# Reshaping a minibinder for an OGFr domain protein

The target is an opioid growth factor receptor (OGFr) conserved domain-containing protein from Alphaproteobacteria.

Target sequence: MLRRAKPLANFADAEGRYSRNMLRYLLMFDRHIATGRFVRHDAFEAFPGRHNLRLHRILFALPGEEWRIDAMIELLRSKVWTAAEERREGELLGYEGWMNDWWIARRYPTGA

Starting binder sequence: MSELEKKMDEFIEENLEIVKSVIKEYKDIAGDKSEVSEEDIEDLRKHLKSADRGEGSGEHNMALNLFLMLLN

Modelled complex:
Amino acid sequence: MLRRAKPLANFADAEGRYSRNMLRYLLMFDRHIATGRFVRHDAFEAFPGRHNLRLHRILFALPGEEWRIDAMIELLRSKVWTAAEERREGELLGYEGWMNDWWIARRYPTGA
Amino acid sequence: MSELEKKMDEFIEENLEIVKSVIKEYKDIAGDKSEVSEEDIEDLRKHLKSADRGEGSGEHNMALNLFLMLLN
């Protein structure tokens, strides 16, 4: 139903390092922005593990779901990352509860 | 793990026109003037099956997200 129309996509790579094929897909996303089907937001952040490089984050949202962009950016700045943050991420991205349960069980096994 | 693949197969079958549209647009951007073929559809199907919520190549993840966001 509505969960098949994913409301948010979040992509990241080092600035200038998106591959040729990834750039082609980004152009396809951009065409849909021009027709009003998607909204795009770019953010640049300190790149994990390389202090001289920026992370280039690109988010796409459906119209009416733009609030998810700011919410995702704020979530990703969290200094604490537990199963709760992982679940919130999946919810913002539009994944169903059972998909989030599956992913969290895999990533956060008991006693770990 | 294969549950996502099974749902993706069903999804592709239900949305074949969107699948063809994505292939056509990718060909346009890549400068490929050939017509959409059954091989192209199968190649995209393989890419979409490779994508997941944080594993696989970035291009597969982008293809999956593009497909899922174009629904409806």
């Amino acid at each position: 139903m509505l969960r098949r129309a994913k409301p948010l996509a979040n992509f990241a790579d080092a600035e200038g390092r998106y591959s040729r094929n990834m750039l082609r897909y980004l152009l396809m996303f951009d065409r849909h922005i021009a027709t009003g089907r998607f909204v795009r937001h770019d953010a640049f952040e300190a790149f994990p593990g390389r202090h001289n490089l920026r992370l280039h984050r690109i988010l796409f949202a459906l119209p009416g779901e733009e609030w998810r962009i700011d919410a995702m950016i704020e979530l990703l700045r969290s200094k604490v990352w537990t199963a709760a943050e992982e679940r919130r991420e999946g919810e913002l991205l539009g994944y169903e509860g059972w998909m989030n349960d599956w992913w969290i069980a895999r990533r956060y096994p008991t006693g770990a | 793990m294969s549950e996502l693949e099974k749902k993706m197969d069903e999804f592709i079958e239900e949305n074949l026109e969107i699948v063809k549209s994505v292939i056509k647009e990718y060909k346009d951007i890549a400068g490929d003037k050939s017509e959409v073929s059954e091989e192209d559809i199968e190649d995209l199907r393989k890419h979409l099956k490779s994508a997941d919520r944080g594993e696989g190549s970035g291009e597969h993840n982008m293809a999956l997200n593009l497909f899922l966001m174009l629904l409806n």

Every structure and every shift in binding here comes from a computational model, and none is measured.

## Trial 1

We begin by changing the binder's lysine 7 to arginine and isoleucine 29 to valine. The predicted interaction with the target benefits. Arginine keeps the positive charge and the contact with target Trp98. Valine, a carbon smaller, stays against target Arg24, Leu27 and Met28 but lets go of Arg31. These contacts don't explain the gain, and we can't credit either change alone. Both enter the working design.

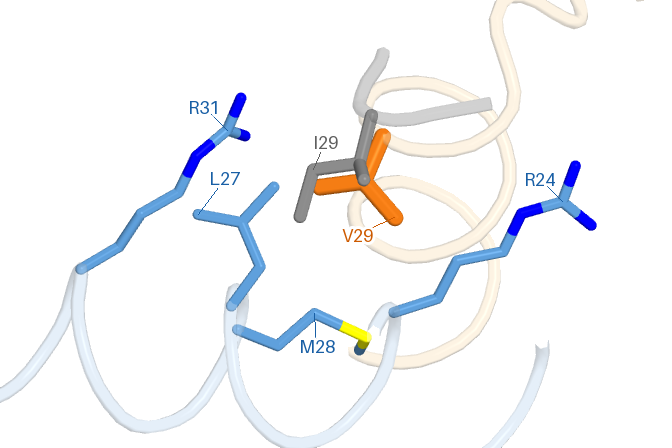
Isoleucine 29 to valine, with the old side chain gray, the new one orange, and target Arg24, Leu27, Met28 and Arg31 blue. Here and below, any dashes link polar atoms that lie close in one sampled model; some don't hold up in repeat predictions, and the text doesn't count them.

## Trial 2

Now take valine 22 to phenylalanine with methionine 62 to phenylalanine. The predicted consequence for complex formation: a large loss. Binder Phe22 reaches target Tyr25 and Met28, while Phe62 keeps methionine's target neighbours, Phe11, Tyr18, Met22, Tyr25 and Leu26. So touching more is no guarantee. Perhaps a rigid ring fits that pocket less well than a flexible chain. We keep neither change.

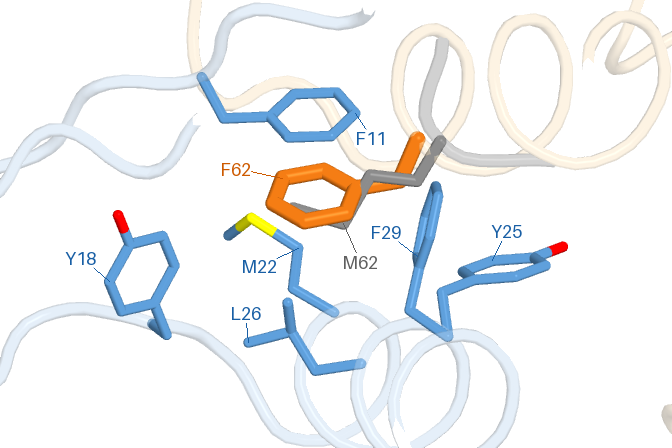
Methionine 62 to phenylalanine, among target Phe11, Tyr18, Met22, Tyr25 and Leu26.

## Trial 3

The effect of valine 22 to arginine and arginine 53 to serine on modelled binding is detrimental. Binder Arg22 finds no lasting partner. In a different pose, Ser53 touches target Trp103 and hydrogen-bonds to Arg107, but arginine's salt bridges to target Glu86 and Glu89 are gone. Losing that charge pairing may contribute, and the working design stands.

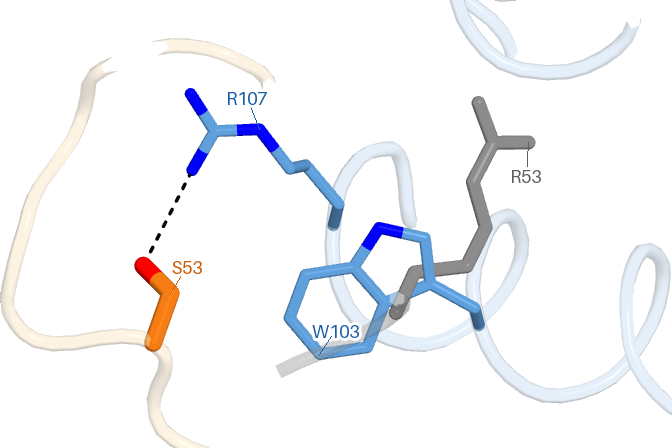
Arginine 53 to serine near target Trp103 and Arg107, with the old binder overlaid on the new pose.

## Trial 4

With tyrosine 26 to leucine and serine 57 to lysine, the predicted interaction suffers. Leucine still meets target Tyr25 and Met28, but it has no hydroxyl, and tyrosine's hydrogen bonds to target Asn21 and Arg24 disappear. Binder Lys57 adds a backbone hydrogen bond with target Arg57, apparently too little to compensate. We set both aside.

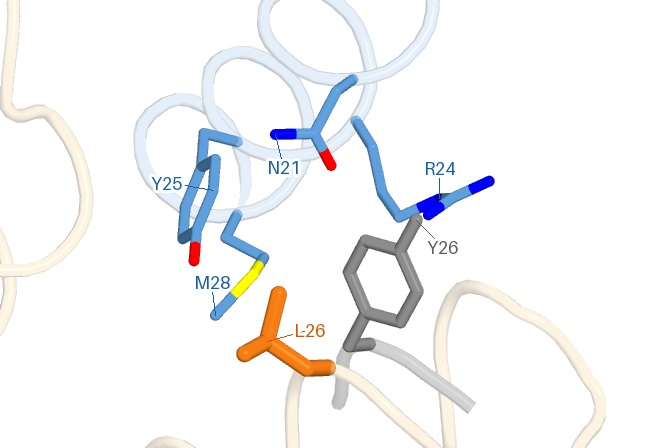
Tyrosine 26 to leucine, beside target Asn21, Arg24, Tyr25 and Met28.

## Trial 5

Next come methionine 62 to isoleucine and methionine 69 to tyrosine. The computed consequence for the complex: a heavy loss. The binder shifts, and Ile62 loses hold of its pocket. Binder Met69 lies among target Lys6, Ala9, Phe38, Phe60 and Ala61, whereas tyrosine only grazes target Arg3. Branched or bulky replacements may be unable to follow methionine into these spaces. Both methionines stay.

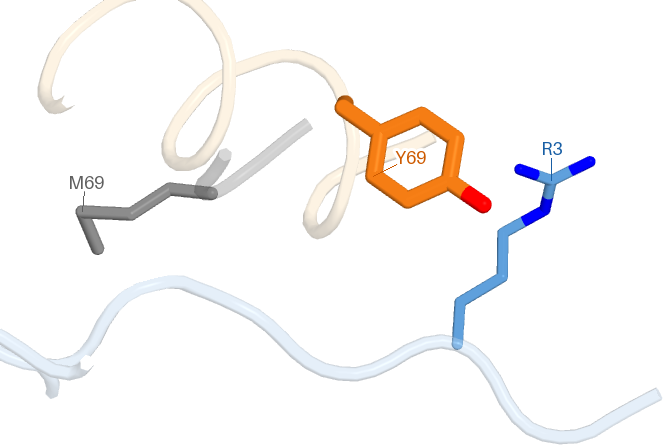
Methionine 69 to tyrosine near target Arg3, with the old binder overlaid on the new pose.

## Trial 6

Changing arginine 7 to isoleucine and leucine 68 to threonine has a detrimental effect on predicted binding. Isoleucine gives up target Trp98, a ring that a long cationic side chain can lie against. Threonine remains beside target Lys6, but the pose moves and their backbone hydrogen bond is missing. Either loss could matter, and we adopt neither change.

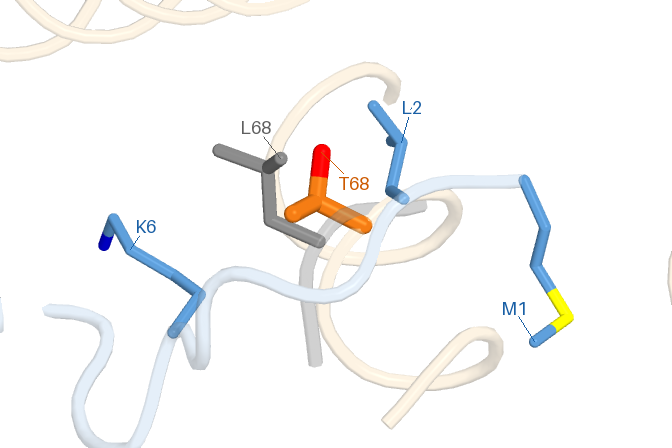
Leucine 68 to threonine, with target Met1, Leu2 and Lys6.

## Trial 7

When we change glutamate 59 to threonine and leucine 70 to threonine, the modelled interaction suffers badly. Binder Thr59 still touches target Asn21 and Tyr25 but lacks glutamate's hydrogen bond to Asn21. Binder Thr70 keeps target Phe38 and loses His32. Threonine may simply be too short in one or both places, and the pair is dropped.

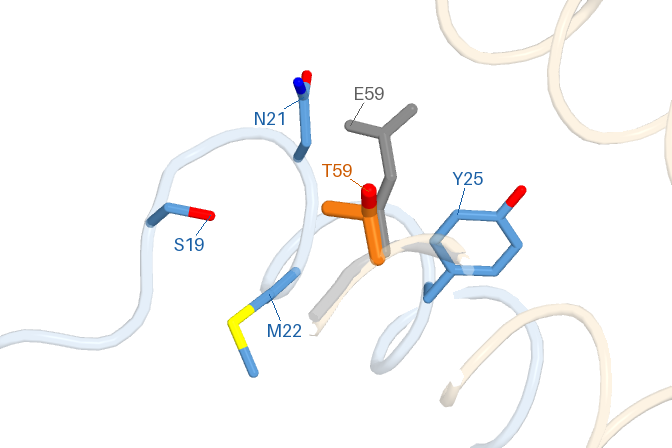
Glutamate 59 to threonine, near target Ser19, Asn21, Met22 and Tyr25.

## Trial 8

Consider glutamate 25 to tryptophan with methionine 69 to aspartate. The expected consequence for binding: a large loss. This variant can't be placed reliably, so we have only the old contacts. Binder Glu25 meets target Met28 and His32, and Met69 occupies a largely hydrophobic pocket, where burying a charge would plausibly be costly. We move on without them.

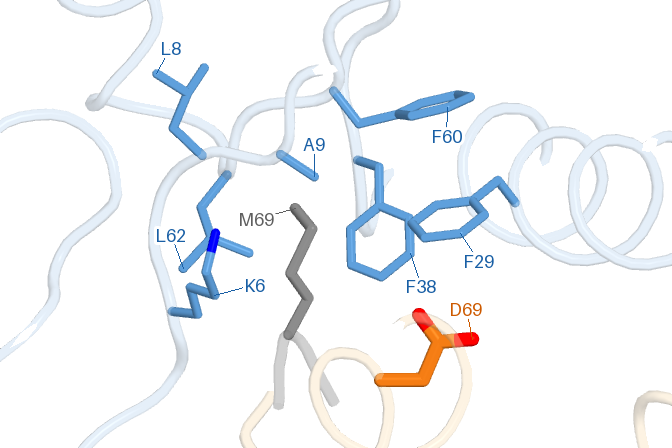
Methionine 69 to aspartate, superimposed on the earlier pose among target Lys6, Ala9, Phe38 and Phe60.

## Trial 9

The effect of tyrosine 26 to phenylalanine and leucine 66 to lysine on predicted binding is strongly detrimental. Phenylalanine preserves the ring contacts but forfeits the hydrogen bonds to target Asn21 and Arg24. In a shifted pose, lysine trades leucine's target partners, Met28, Phe29 and Phe38, for Phe11 and Tyr25. That greasy patch probably disfavors a charge, though the missing hydroxyl could also count. Neither change stays.

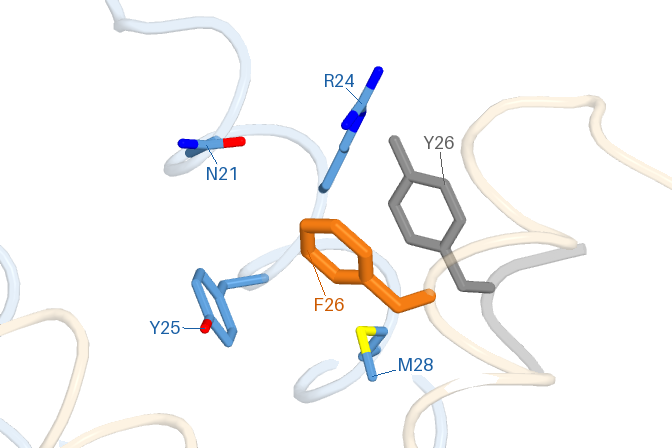
Tyrosine 26 to phenylalanine, with target Asn21, Arg24, Tyr25 and Met28.

## Trial 10

With methionine 62 to leucine and asparagine 72 to tyrosine, the computed interaction suffers greatly. Leucine retains target Phe11, Met22 and Tyr25 but no longer reaches Tyr18 or Leu26, while the new tyrosine merely brushes target Arg4. This suggests the pocket asks for methionine's length and shape as well as its hydrophobicity. The working design is unchanged.

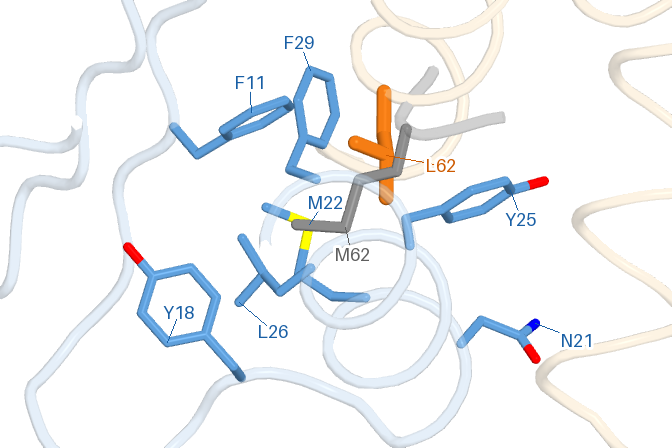
Methionine 62 to leucine, among target Phe11, Tyr18, Met22, Tyr25 and Leu26.

## Trial 11

Here we have valine 29 to threonine and serine 57 to histidine. The predicted consequence for complex formation: a steep loss. No dependable pose emerges. Threonine resembles valine in shape, but would bring a hydroxyl to nonpolar target Leu27 and Met28. Histidine might crowd the spot where serine skims target Ala12, Asp13 and Met22. Both explanations are guesses, and both changes are dropped.

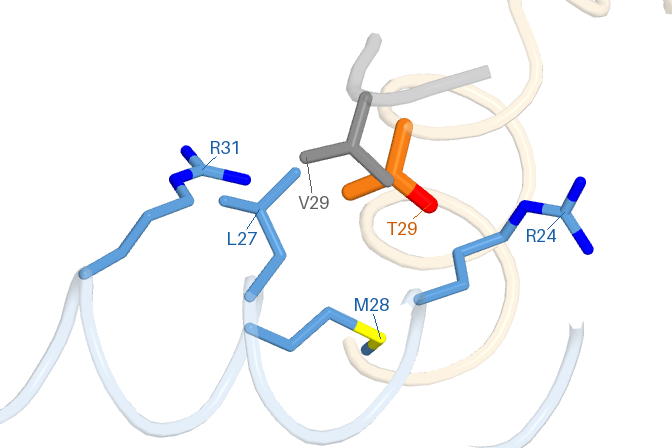
Valine 29 to threonine, beside target Arg24, Leu27, Met28 and Arg31.

## Trial 12

Changing glutamate 25 to leucine and leucine 68 to isoleucine is highly detrimental to modelled binding. The variant's placement is uncertain. Leucine's side chain cannot reproduce glutamate's hydrogen bond to target His32. Isoleucine branches close to the main chain, which might disturb the backbone pairing with target Lys6. We keep the working design.

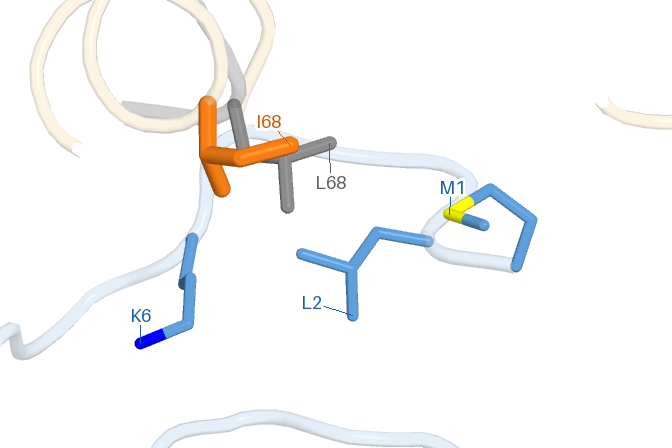
Leucine 68 to isoleucine, superimposed on the earlier pose beside target Met1, Leu2 and Lys6.

## Trial 13

With leucine 68 to valine and asparagine 72 to aspartate, the predicted interaction suffers severely. Again we have no trustworthy pose. Valine, like threonine and isoleucine, branches at its first side-chain carbon, which may unsettle the helix end beside target Lys6. But each came with a second change, here a new charge on the binder's tail, so the case isn't closed. Neither is retained.

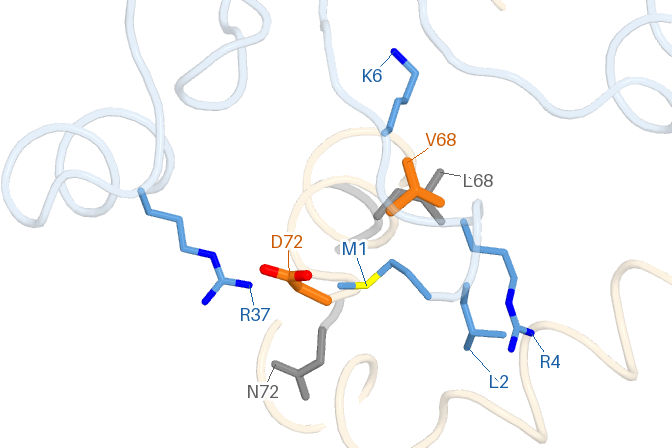
Leucine 68 to valine and asparagine 72 to aspartate, with target Met1, Leu2, Arg4, Lys6 and Arg37.

## Trial 14

Now take tyrosine 26 to leucine with methionine 69 to tryptophan. The computed consequence for binding: a large loss. With no reliable placement, we can only infer why. Leucine again removes the hydroxyl near target Asn21 and Arg24, and tryptophan may overfill the pocket at target Phe38 and Phe60. We leave both behind.

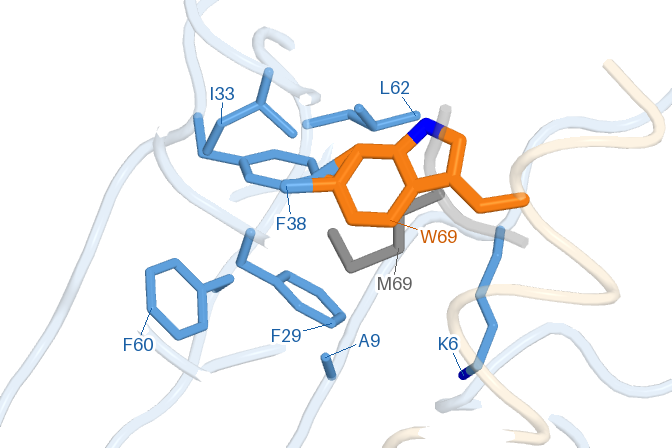
Methionine 69 to tryptophan, among target Lys6, Ala9, Phe29, Phe38 and Phe60.

## Trial 15

The effect of glutamate 55 to lysine and alanine 63 to isoleucine on expected binding is sharply detrimental. Lysine removes a like-charge pairing with target Glu89 but only grazes target Trp103. Isoleucine rests on target Tyr25, as alanine does, while neighbouring binder Met62 loses target Tyr18. The added bulk may disturb that pocket. Neither change goes forward.

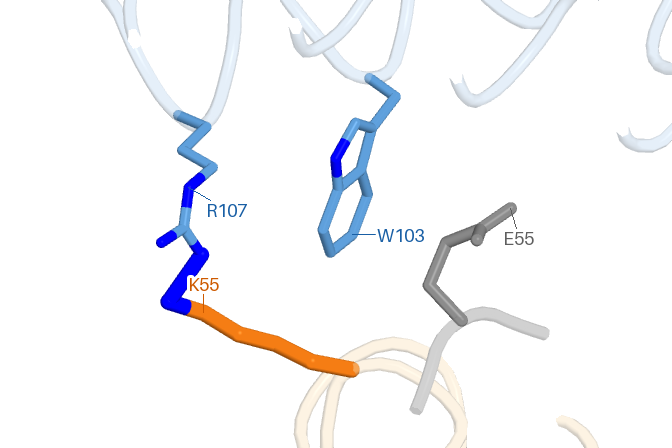
Glutamate 55 to lysine near target Trp103 and Arg107, with the old binder overlaid on the new pose.

## Trial 16

With leucine 48 to phenylalanine and leucine 70 to glutamine, the predicted interaction benefits. Binder position 48 has no lasting target contact before or after, so any contribution is probably indirect. Glutamine releases target Phe38 but keeps His32, the reverse of threonine in trial 7. A long polar side chain may suit that histidine, although we can't separate the changes. Both join the working design.

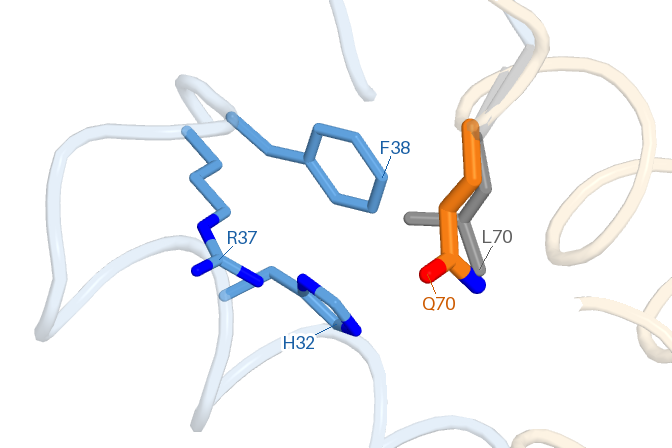
Leucine 70 to glutamine, beside target His32, Arg37 and Phe38.

## Trial 17

Next are arginine 7 to lysine and lysine 49 to phenylalanine. The modelled consequence for complex formation: a large loss. Binder Lys7 keeps target Trp98 but loses Met1. The phenylalanine nestles among target Tyr95, Trp98, Met99 and Trp102, yet the pose shifts and binder Glu59 parts from target Asn21. The new patch may come at the expense of an established one. We take neither change.

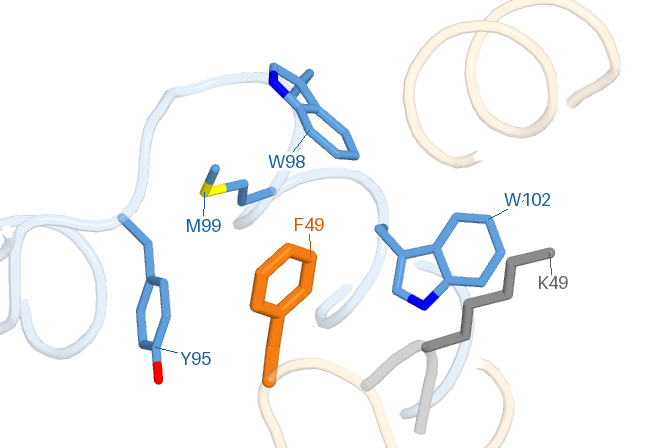
Lysine 49 to phenylalanine among target Tyr95, Trp98, Met99 and Trp102, with the old binder overlaid on the new pose.

## Trial 18

Changing arginine 7 to lysine and serine 57 to threonine has a strongly detrimental effect on predicted binding. Lysine again misses target Met1. In the current working design, Ser57 hydrogen-bonds to target Asp13 and touches Met22, and threonine holds neither. The binder's loop may have little room for an extra methyl group, though lysine could share the blame. Both are discarded.

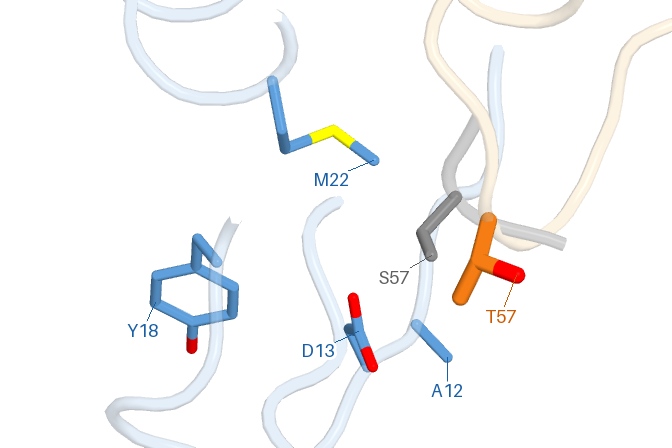
Serine 57 to threonine, near target Ala12, Asp13, Tyr18 and Met22.

## Trial 19

With aspartate 52 to alanine and asparagine 72 to glutamine, the computed interaction benefits. Alanine just brushes target Trp102, where aspartate skims Trp103, and glutamine comes lightly against target Arg3 and Arg4. Binder Arg53 trades target Tyr95, Asn100 and Trp103 for Trp102, and binder Met69 picks up target Ala9. Alanine may steady its helix, but the contacts offer no clear explanation. We carry both changes forward.

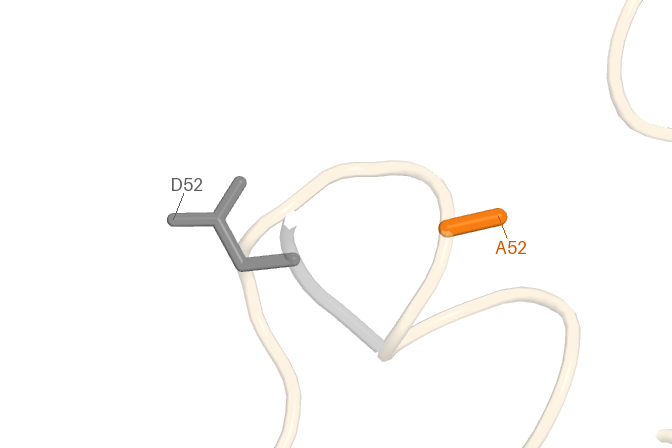
Aspartate 52 to alanine, with the old binder overlaid on the new pose and no target residue close enough to draw.

## What this target wants

That working design is the best overall, and it is predicted to bind far better than the start. It carries lysine 7 to arginine, isoleucine 29 to valine, leucine 48 to phenylalanine, aspartate 52 to alanine, leucine 70 to glutamine and asparagine 72 to glutamine.

Final binder sequence: MSELEKRMDEFIEENLEIVKSVIKEYKDVAGDKSEVSEEDIEDLRKHFKSAARGEGSGEHNMALNLFLMQLQ

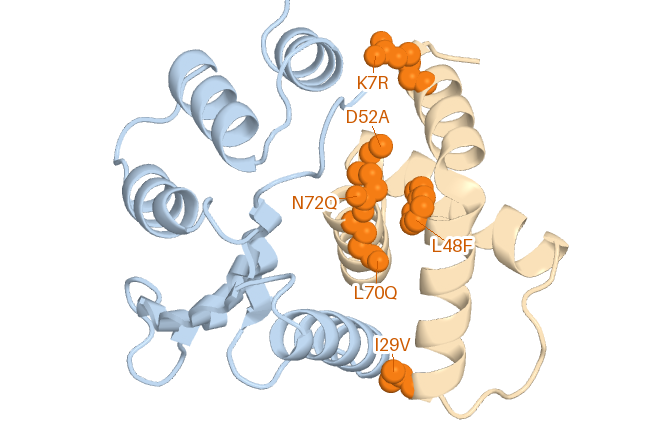
The whole final complex, with the target pale blue, the binder pale orange and the side chains that differ from the start as orange spheres.

So what do we take home? The changes came in pairs, so each lesson about a single position is an inference. On the binder's third helix, the predictions favor flexible, unbranched hydrophobic side chains in the pockets: Met62 among target Phe11, Tyr18 and Tyr25, and Met69 against target Phe38 and Phe60. Around them, they favor a small Ala63, a nonpolar Leu66, and Leu68 with its backbone paired to target Lys6.

They also favor polar groups with enough reach: binder Tyr26 and Glu59 hydrogen-bonding to target Asn21, and binder Gln70 beside target His32. Elsewhere, the preferred binder has Arg7 on target Trp98, a compact Val29 on target Arg24 and Leu27, and a small serine at loop position 57.

What the predictions disfavor is rings or branches replacing the binder's pocket methionines, charge at positions 66 and 69, branching near the backbone at 68, and loss of the hydroxyl at 26. Above all, they favor preserving the fit of those pockets over adding bulky contacts elsewhere.